# Antibody Fv designs against a Rathayibacter VRR-NUC domain-containing protein

The Fv covers a mostly helical surface of this Rathayibacter VRR-NUC domain-containing protein. Its heavy chain (VH) lies across a patch of mixed charged and hydrophobic side chains, while its light chain (VL) follows a loop near the target's N-terminus. All structures and outcomes here are computed predictions, not measurements.

Target: MAAIQQVPNLTVAEYNLLRAKQTTEAGLQREVIARAELRRWMSYHTHDSRRSNPGYPDLHLVHPGAGLSLFLELKTHTGRVRPEQRTWIDALRATGHRAYLVRPLDLFEGTVDHLLDPRNAATWPGETA

Starting Fv: VH: QVQLQQSGAELVKPGASVKLSCKASGYSITRYLMHWVKQRPGQGLEWIGEIDASFGFINYNQIFEGKATLTVDKSSTTAYLQLSSLTSEDSAVYYCARNLYGYYAMDYWGQGTSVTVSS VL: DIVMTQSPSSLTVTAGEKVTMTCKSSQSLLSSSTGKNELTWYQQIPGQPPKLLIYWASTRESGVPDRFTGSGSGTDFTLTISSVQAEDLAVYYCQNNVYIQFTFGVGTKLELK

Predicted complex (target, then binder):
Amino acid sequence: MAAIQQVPNLTVAEYNLLRAKQTTEAGLQREVIARAELRRWMSYHTHDSRRSNPGYPDLHLVHPGAGLSLFLELKTHTGRVRPEQRTWIDALRATGHRAYLVRPLDLFEGTVDHLLDPRNAATWPGETA
Amino acid sequence: QVQLQQSGAELVKPGASVKLSCKASGYSITRYLMHWVKQRPGQGLEWIGEIDASFGFINYNQIFEGKATLTVDKSSTTAYLQLSSLTSEDSAVYYCARNLYGYYAMDYWGQGTSVTVSS
Amino acid sequence: DIVMTQSPSSLTVTAGEKVTMTCKSSQSLLSSSTGKNELTWYQQIPGQPPKLLIYWASTRESGVPDRFTGSGSGTDFTLTISSVQAEDLAVYYCQNNVYIQFTFGVGTKLELK
């Protein structure tokens, strides 16, 4: 249960930011996977990746019906992107794959649900760096 | 088909508590926030608060802090509004309503529950 | 606290007439995070719950007839019904979606005569 910030005239945007700051990576992963599966994506995530190359994205989503594939690196609101993670994302993009960084604010602002809709094969609008 | 089915009318005594329910069906409750809204007879709409069934965040209108308690049971897909220390000012219709993450309008409303507080 | 002011409080019109009602907020509803005017209109037919009509000031919800048009920005918003039908008799509420209290206006009642 998350505490509510007591600021007069708190905006929805400020509230979403407060929620984002309190959201764990595990919580984000759980919800991203659940929403993907409801839209018939198959999901794979790396549990025991100590024997894998460092920085490989946390989550690979495949939508066979739409012919789509998606690699997601999940981070907490303040989580740092390690150099090897950036290297993997950049390499996947350079080879034609859809690879994105996802933080909790992307979930609360509806960007994740937009990306997971197979009818929206267009560019990811919310990723910055 | 989306439904928000609310519990039946309540006639209660001053000082008592009441717990209203809102059963959601036909959609994924984790994609939406659930709101509660009060409407006194012949009056406008007043926001009580919201609850996020996925992450457990709860946000109350300040004037309902201490009066209202929001809970949700994910397994039964049912949201609850508990009202305590009832007075005649709590006599109203209470609605549940949902909004989609990222779209802040309440796109579907329950049918409402009438609460009458009388001696 | 944000105040939502609707006018007029009521309208009596003949079927087929064009009607216009206004909603003013004490604070701008242009969201810096979404770039949208986060102003919502609801229709409440007597004895029924409110129904979403328009969001983002001017976007009609699915299934809402074309005769309903929302417009405006910042603090001043308008709902227009181009040709009133009998089924449009209702109270119309605006709502702020920028500030957490999600304040509603007191409503404009539309009556047919």

Numbering is sequential along each chain, not by an antibody scheme. Binder residues are marked VH or VL; unmarked residues belong to the target. Each design is built on and compared with the current lead, initially the starting Fv.

1. The binder is changed by VH R31Y + VL V98Q. VH R31, in CDR-H1, forms a salt bridge with D113 but sits near the like charges of R35 and R39; VL V98, in CDR-L3, touches T11 and makes a backbone hydrogen bond with V12. What follows is a predicted gain in binding, and this design becomes the current lead. VH Y31 rests against R35, L38 and R39 and hydrogen-bonds to both arginines, while VL Q98 keeps the valine's contacts. Relief of charge repulsion is a plausible reason, though neither replacement is tested alone.

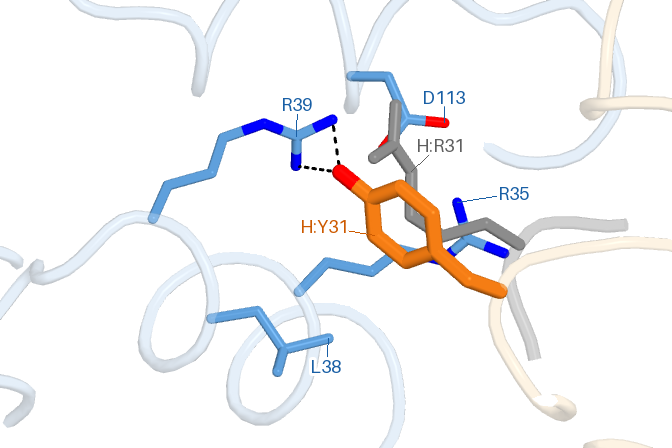
VH R31Y beside R35, L38, R39 and D113, with the old side chain gray, the new one orange and target residues blue. These views use one predicted model apiece and draw its polar contacts as dashes; the description keeps to bonds found in a majority of the models.

2. VH F57L + VL Q98M replaces a CDR-H2 ring lying against I4, R19, Q22 and F108, and the glutamine beside T11 and V12. The predicted effect on binding is strongly unfavorable. The variant cannot be placed reliably on the target, so any explanation is tentative: leucine may cover too little of the ring's footprint.

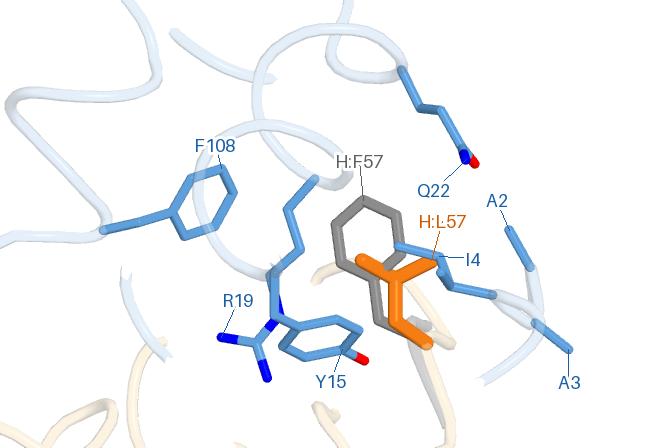
VH F57L near Y15, R19, Q22 and F108, with the designs superposed.

3. VH S28T + VH L100P alters two peripheral residues: the serine grazes L38, and the CDR-H3 leucine grazes R35 and D113. The variant is predicted to bind less avidly than the current lead. Neither new residue holds a contact, and VH Y31 leaves R39 while gaining a hydrogen bond to the A34 backbone. Proline may distort CDR-H3.

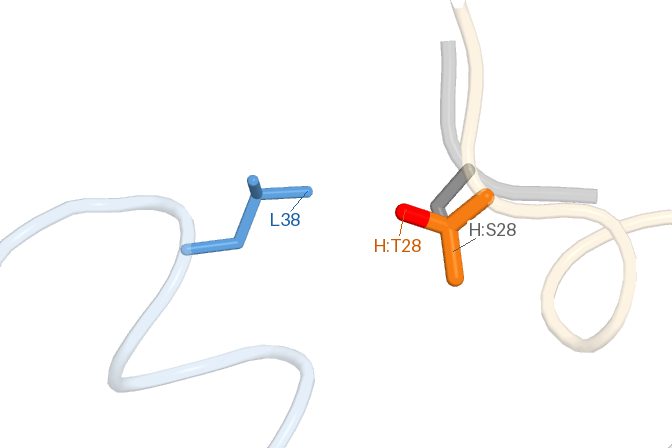
VH S28T beside L38.

4. VH Y104H + VL F102M changes two rings that meet V12, the tyrosine also hydrogen-bonding to R19. Following these replacements, the binder is predicted to hold the target less tightly. VH H104 keeps V12 but lacks the hydrogen bond, and VL M102 makes no lasting contact. V12 probably benefits from being enclosed by large rings.

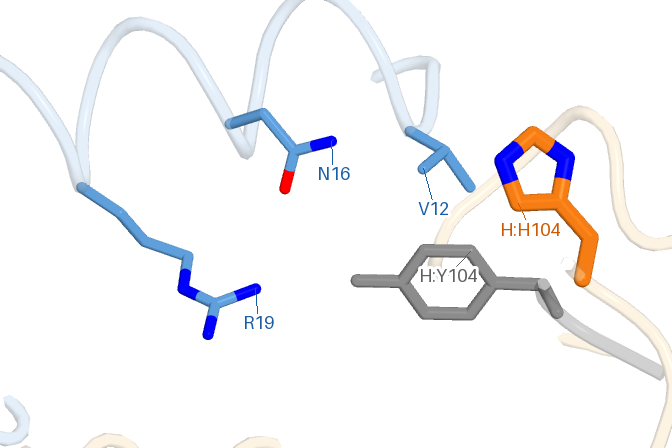
VH Y104H near V12, N16 and R19.

5. VH F55S + VH G56T removes a ring seated among T23, G27, E31, L107 and F108, and a glycine that brushes M1. In predicted binding, the advantage goes to the current lead by a wide margin. No dependable binding mode emerges. Serine probably leaves the ring's site empty, and threonine may strain the CDR-H2 turn.

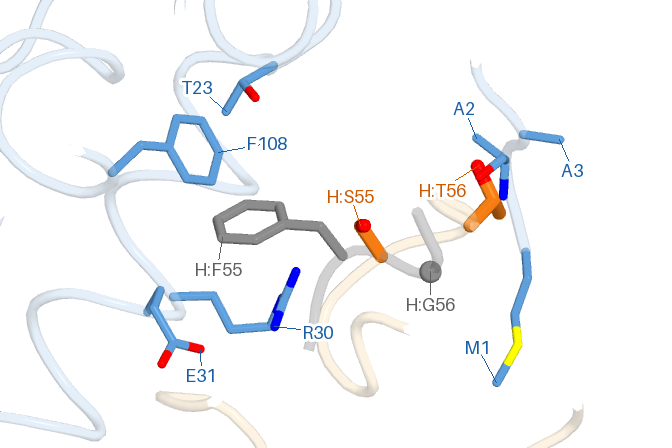
VH F55S + VH G56T near M1, T23, E31 and F108, with the designs superposed.

6. In VH G102S + VL Y99Q, the glycine starts with a backbone hydrogen bond to F108, and the tyrosine lies along N9 and T11. This pair is expected to weaken the complex greatly. VL Q99 adds contact with L10 and a hydrogen bond to the N9 backbone, but VH S102 loses the F108 bond, and VL I100 slips off L10 and V12. A side chain at VH 102 may prevent the close approach of backbones.

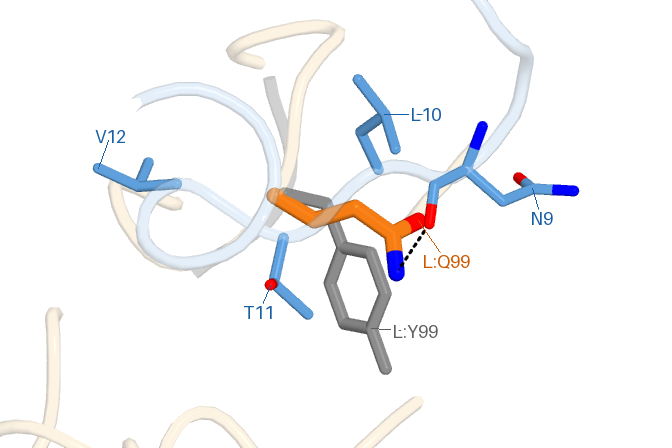
VL Y99Q beside N9, L10, T11 and V12.

7. The binder is changed by VH F55L + VH G102A, at the ring between T23 and L107 and the glycine bonded to F108. Modelled binding is impaired. VH L55 retains only G27 and F108, while VH A102 touches E109 and loses the backbone bond. Hydrophobicity alone seems insufficient at VH 55, and even a methyl group may crowd VH 102.

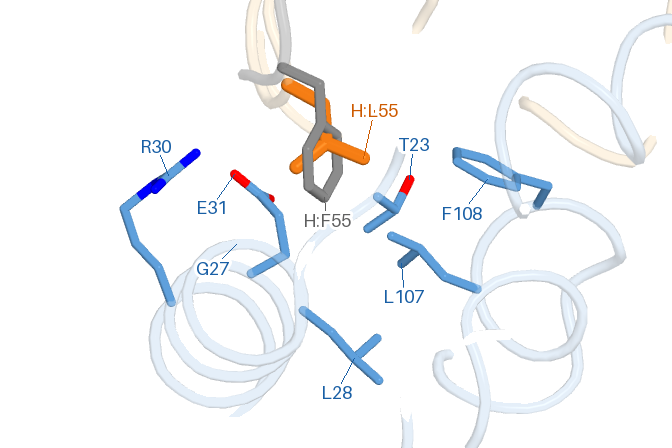
VH F55L among T23, G27, E31, L107 and F108.

8. VH D52N + VH L100P replaces an aspartate that only skims F108 in the current lead, and the leucine near R35 and D113. The computed effect on binding is highly unfavorable. The model finds no convincing placement, which these faint contacts do not explain. The aspartate pairs with R19 in the starting Fv, so losing its charge may compound any distortion from proline.

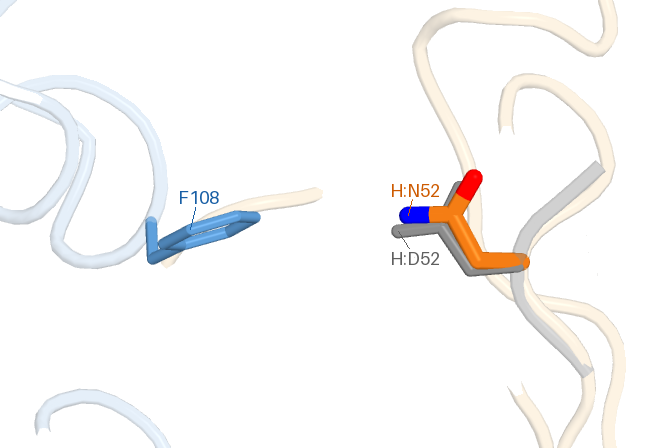
VH D52N near F108, with the designs superposed.

9. VH S28T + VH Y32N changes the serine at the edge of L38 and a tyrosine with no persistent contact. The variant is predicted to bind more avidly, and it becomes the current lead. VH T28 settles against L38 and VH N32 hydrogen-bonds to R35, although VH Y31 gives up L38 and its backbone bond to R35. A small polar group may suit R35. The same threonine makes no steady contact in design 3, so its role seems to depend on its neighbors.

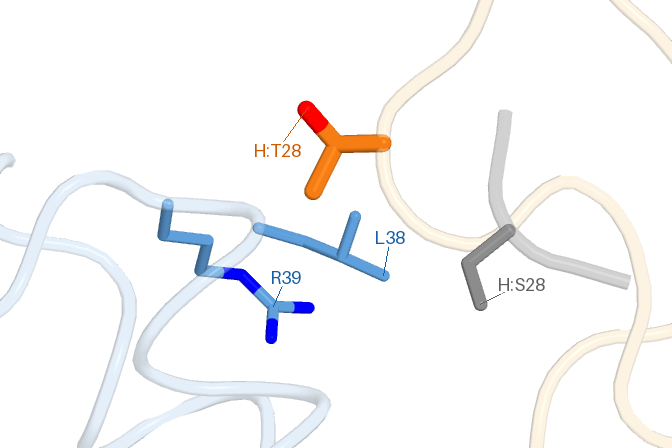
VH S28T near L38 and R39, with the designs superposed.

10. VH Y101R + VL Y99D puts charges in place of two tyrosines, the first against R35, L107 and F108, the second along N9 and T11. With these replacements, the binder is predicted to bind far less tightly. Both new residues make only glancing contact, and the bond between VH G102 and F108 disappears. Arginine probably suits neither the hydrophobic pair nor the positive R35.

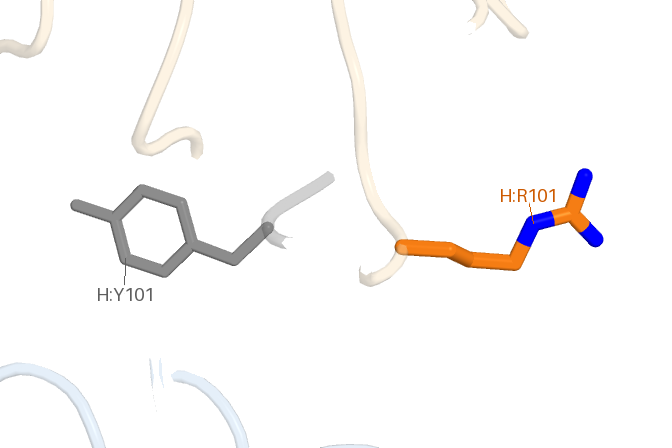
VH Y101R, with the designs superposed and no target residue close enough to draw.

11. VH S54T + VH Y104M replaces a serine hydrogen-bonded to E31 and R35, and the tyrosine that covers V12 and here hydrogen-bonds to N16. The predicted binding advantage lies with the current lead. VH T54 loses steady contact, perhaps because its extra methyl misorients the hydroxyl. VH M104, like the earlier histidine, keeps V12 without the polar bond.

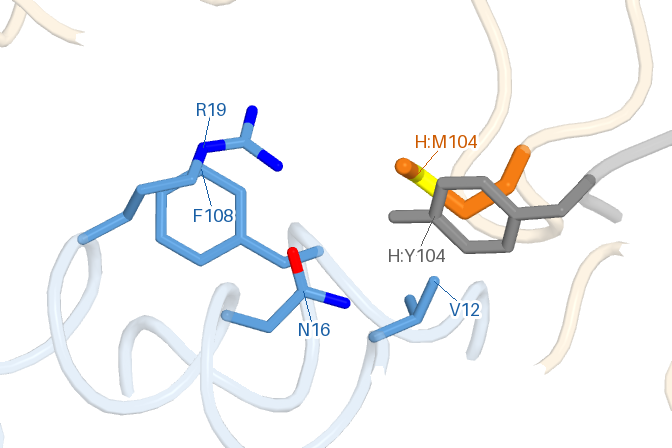
VH Y104M near V12, N16, R19 and F108.

12. VH Y101K + VL Y99S returns to the tyrosines against R35, L107 and F108 and along N9 and T11. These replacements are expected to weaken the complex severely. VH K101 finds no stable partner, VL S99 only brushes the N-terminal loop, and VH G102 again loses F108. The ring at VH 101 may hold the neighboring backbone in place.

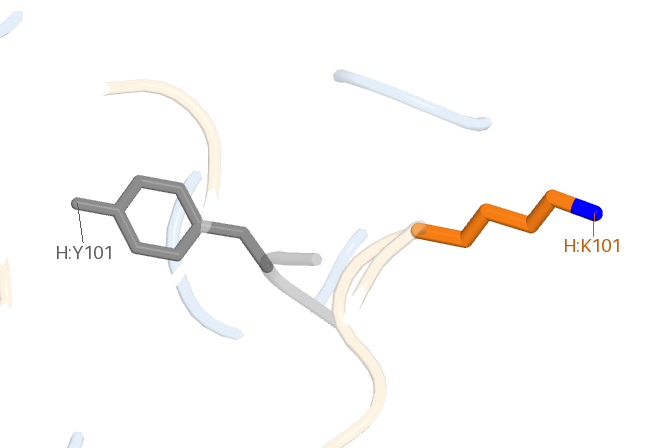
VH Y101K, with the designs superposed and no target residue close enough to draw.

13. The binder is changed by VH F55L + VH F57V, at the ring spanning T23 to F108 and the ring against R19 and Q22. A large loss of binding is predicted. No credible arrangement of the complex is found. Together with designs 2, 5 and 7, this suggests that CDR-H2 depends on broad aromatic surfaces.

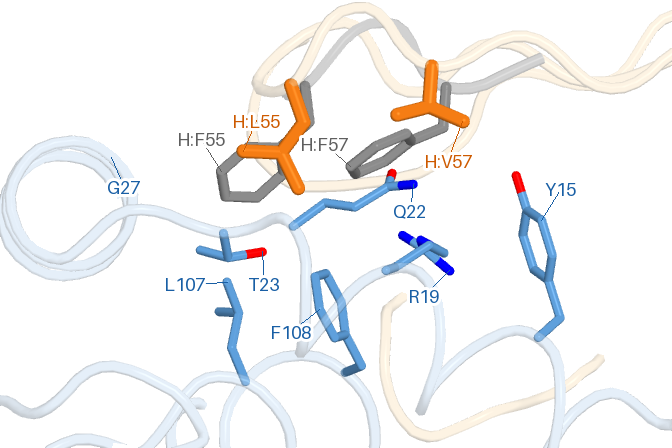
VH F55L + VH F57V near R19, Q22, T23, L107 and F108.

14. VL S33K + VL Y99T replaces a CDR-L1 serine that grazes A13 and the tyrosine along N9 and T11. The predicted effect on binding is favorable, and this design becomes the current lead. VL K33 forms a salt bridge with E109. VL T99 hydrogen-bonds to N9 and touches N9, L10 and T11, while VL I100 and VL Q101 also reach N9. Both the charge pair and the closer loop fit may help.

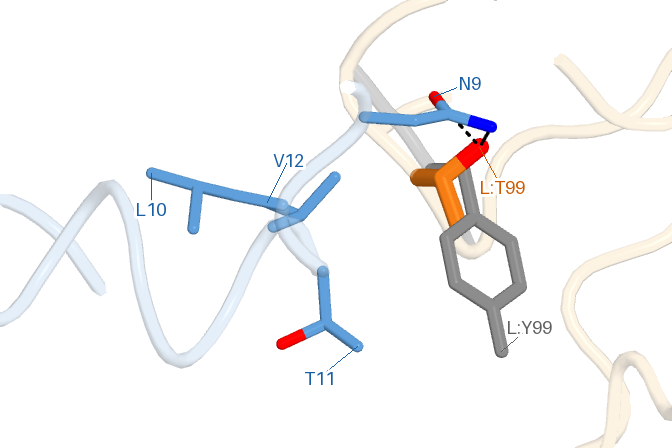
VL Y99T beside N9, L10, T11 and V12.

15. VH Y27N + VL T99L replaces a tyrosine resting on L38 and the threonine bonded to N9. The variant is expected to bind about as well as the current lead, which is retained. VH N27 loses L38, and VL L99 keeps N9 and T11 without the hydrogen bond. A new bond from VH E65 to Q6 may compensate, or the lost contacts may matter little.

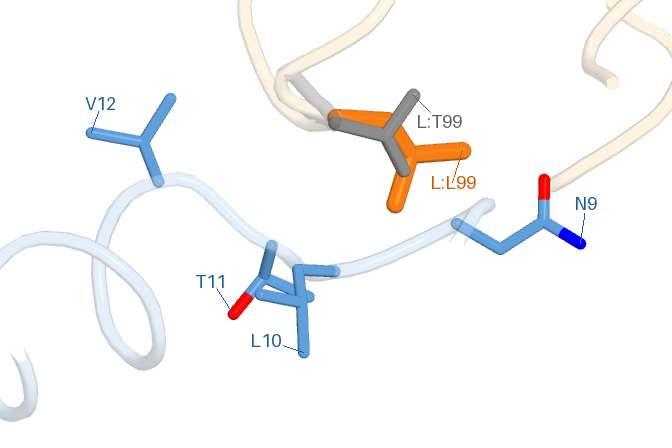
VL T99L beside N9, L10, T11 and V12.

16. VH Y101I + VH Y104R replaces the CDR-H3 tyrosines, one against R35, L107 and F108, the other meeting V12 and N16. Afterward, the binder is predicted to hold the target less tightly. VH I101 merely skims G110 and D113, VH R104 holds no contact, and the VH G102 bond is lost. As with arginine and lysine, isoleucine seems unable to fill the ring's place at VH 101.

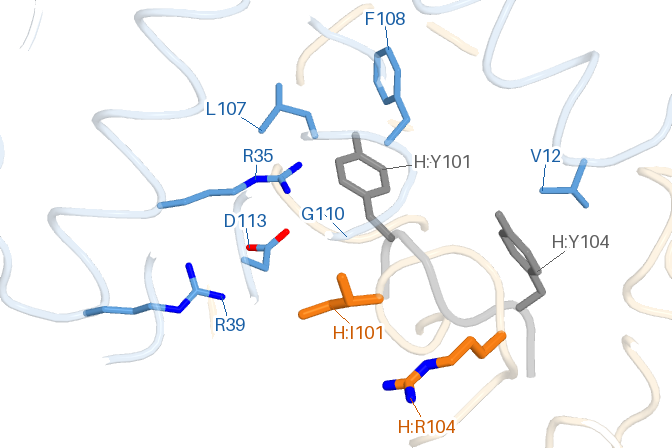
VH Y101I + VH Y104R near V12, R35, L107, F108 and D113.

Design 14 is the best overall, with a confidently modelled interface and much stronger predicted binding than the start. It carries VH S28T + VH R31Y + VH Y32N + VL S33K + VL V98Q + VL Y99T. In its final model, VH Y31 lies against A34, R35 and L38, while the contacts of VH T28 and VH N32 do not persist.

Final Fv: VH: QVQLQQSGAELVKPGASVKLSCKASGYTITYNLMHWVKQRPGQGLEWIGEIDASFGFINYNQIFEGKATLTVDKSSTTAYLQLSSLTSEDSAVYYCARNLYGYYAMDYWGQGTSVTVSS VL: DIVMTQSPSSLTVTAGEKVTMTCKSSQSLLSSKTGKNELTWYQQIPGQPPKLLIYWASTRESGVPDRFTGSGSGTDFTLTISSVQAEDLAVYYCQNNQTIQFTFGVGTKLELK

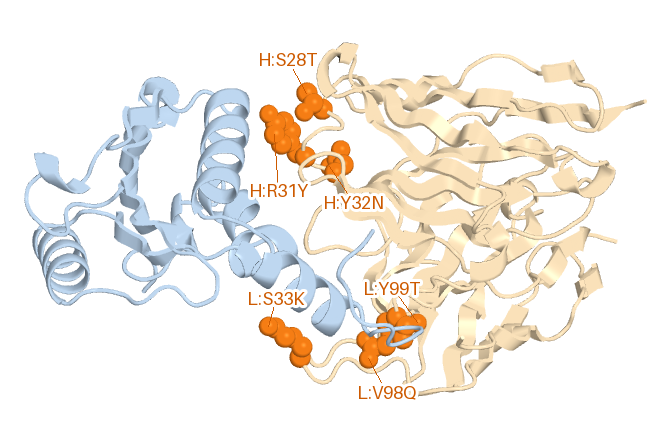
The final complex, with the target pale blue, the binder pale orange and side chains that differ from the start as orange spheres.

Because replacements come in pairs, what this target wants at any one position remains an inference. The predictions favor an aromatic core: VH F55 and VH Y101 against L107 and F108, VH F57 against R19 and Q22, and VH Y104 and VL F102 around V12. They favor glycine at VH 102 for the backbone bond to F108, a small hydroxyl at VH 54 for E31, an acid at VH 52 for R19, a neutral ring at VH 31 beside R35, and a positive charge at VL 33 for E109. CDR-L3 should keep its backbone bonds from VL Q98 to V12 and from VL I100 to L10, with threonine favored and leucine apparently tolerated at VL 99. The predictions argue against positive side chains facing R35 and R39, proline at VH 100, any side chain at VH 102, and replacing the core rings with smaller or charged groups.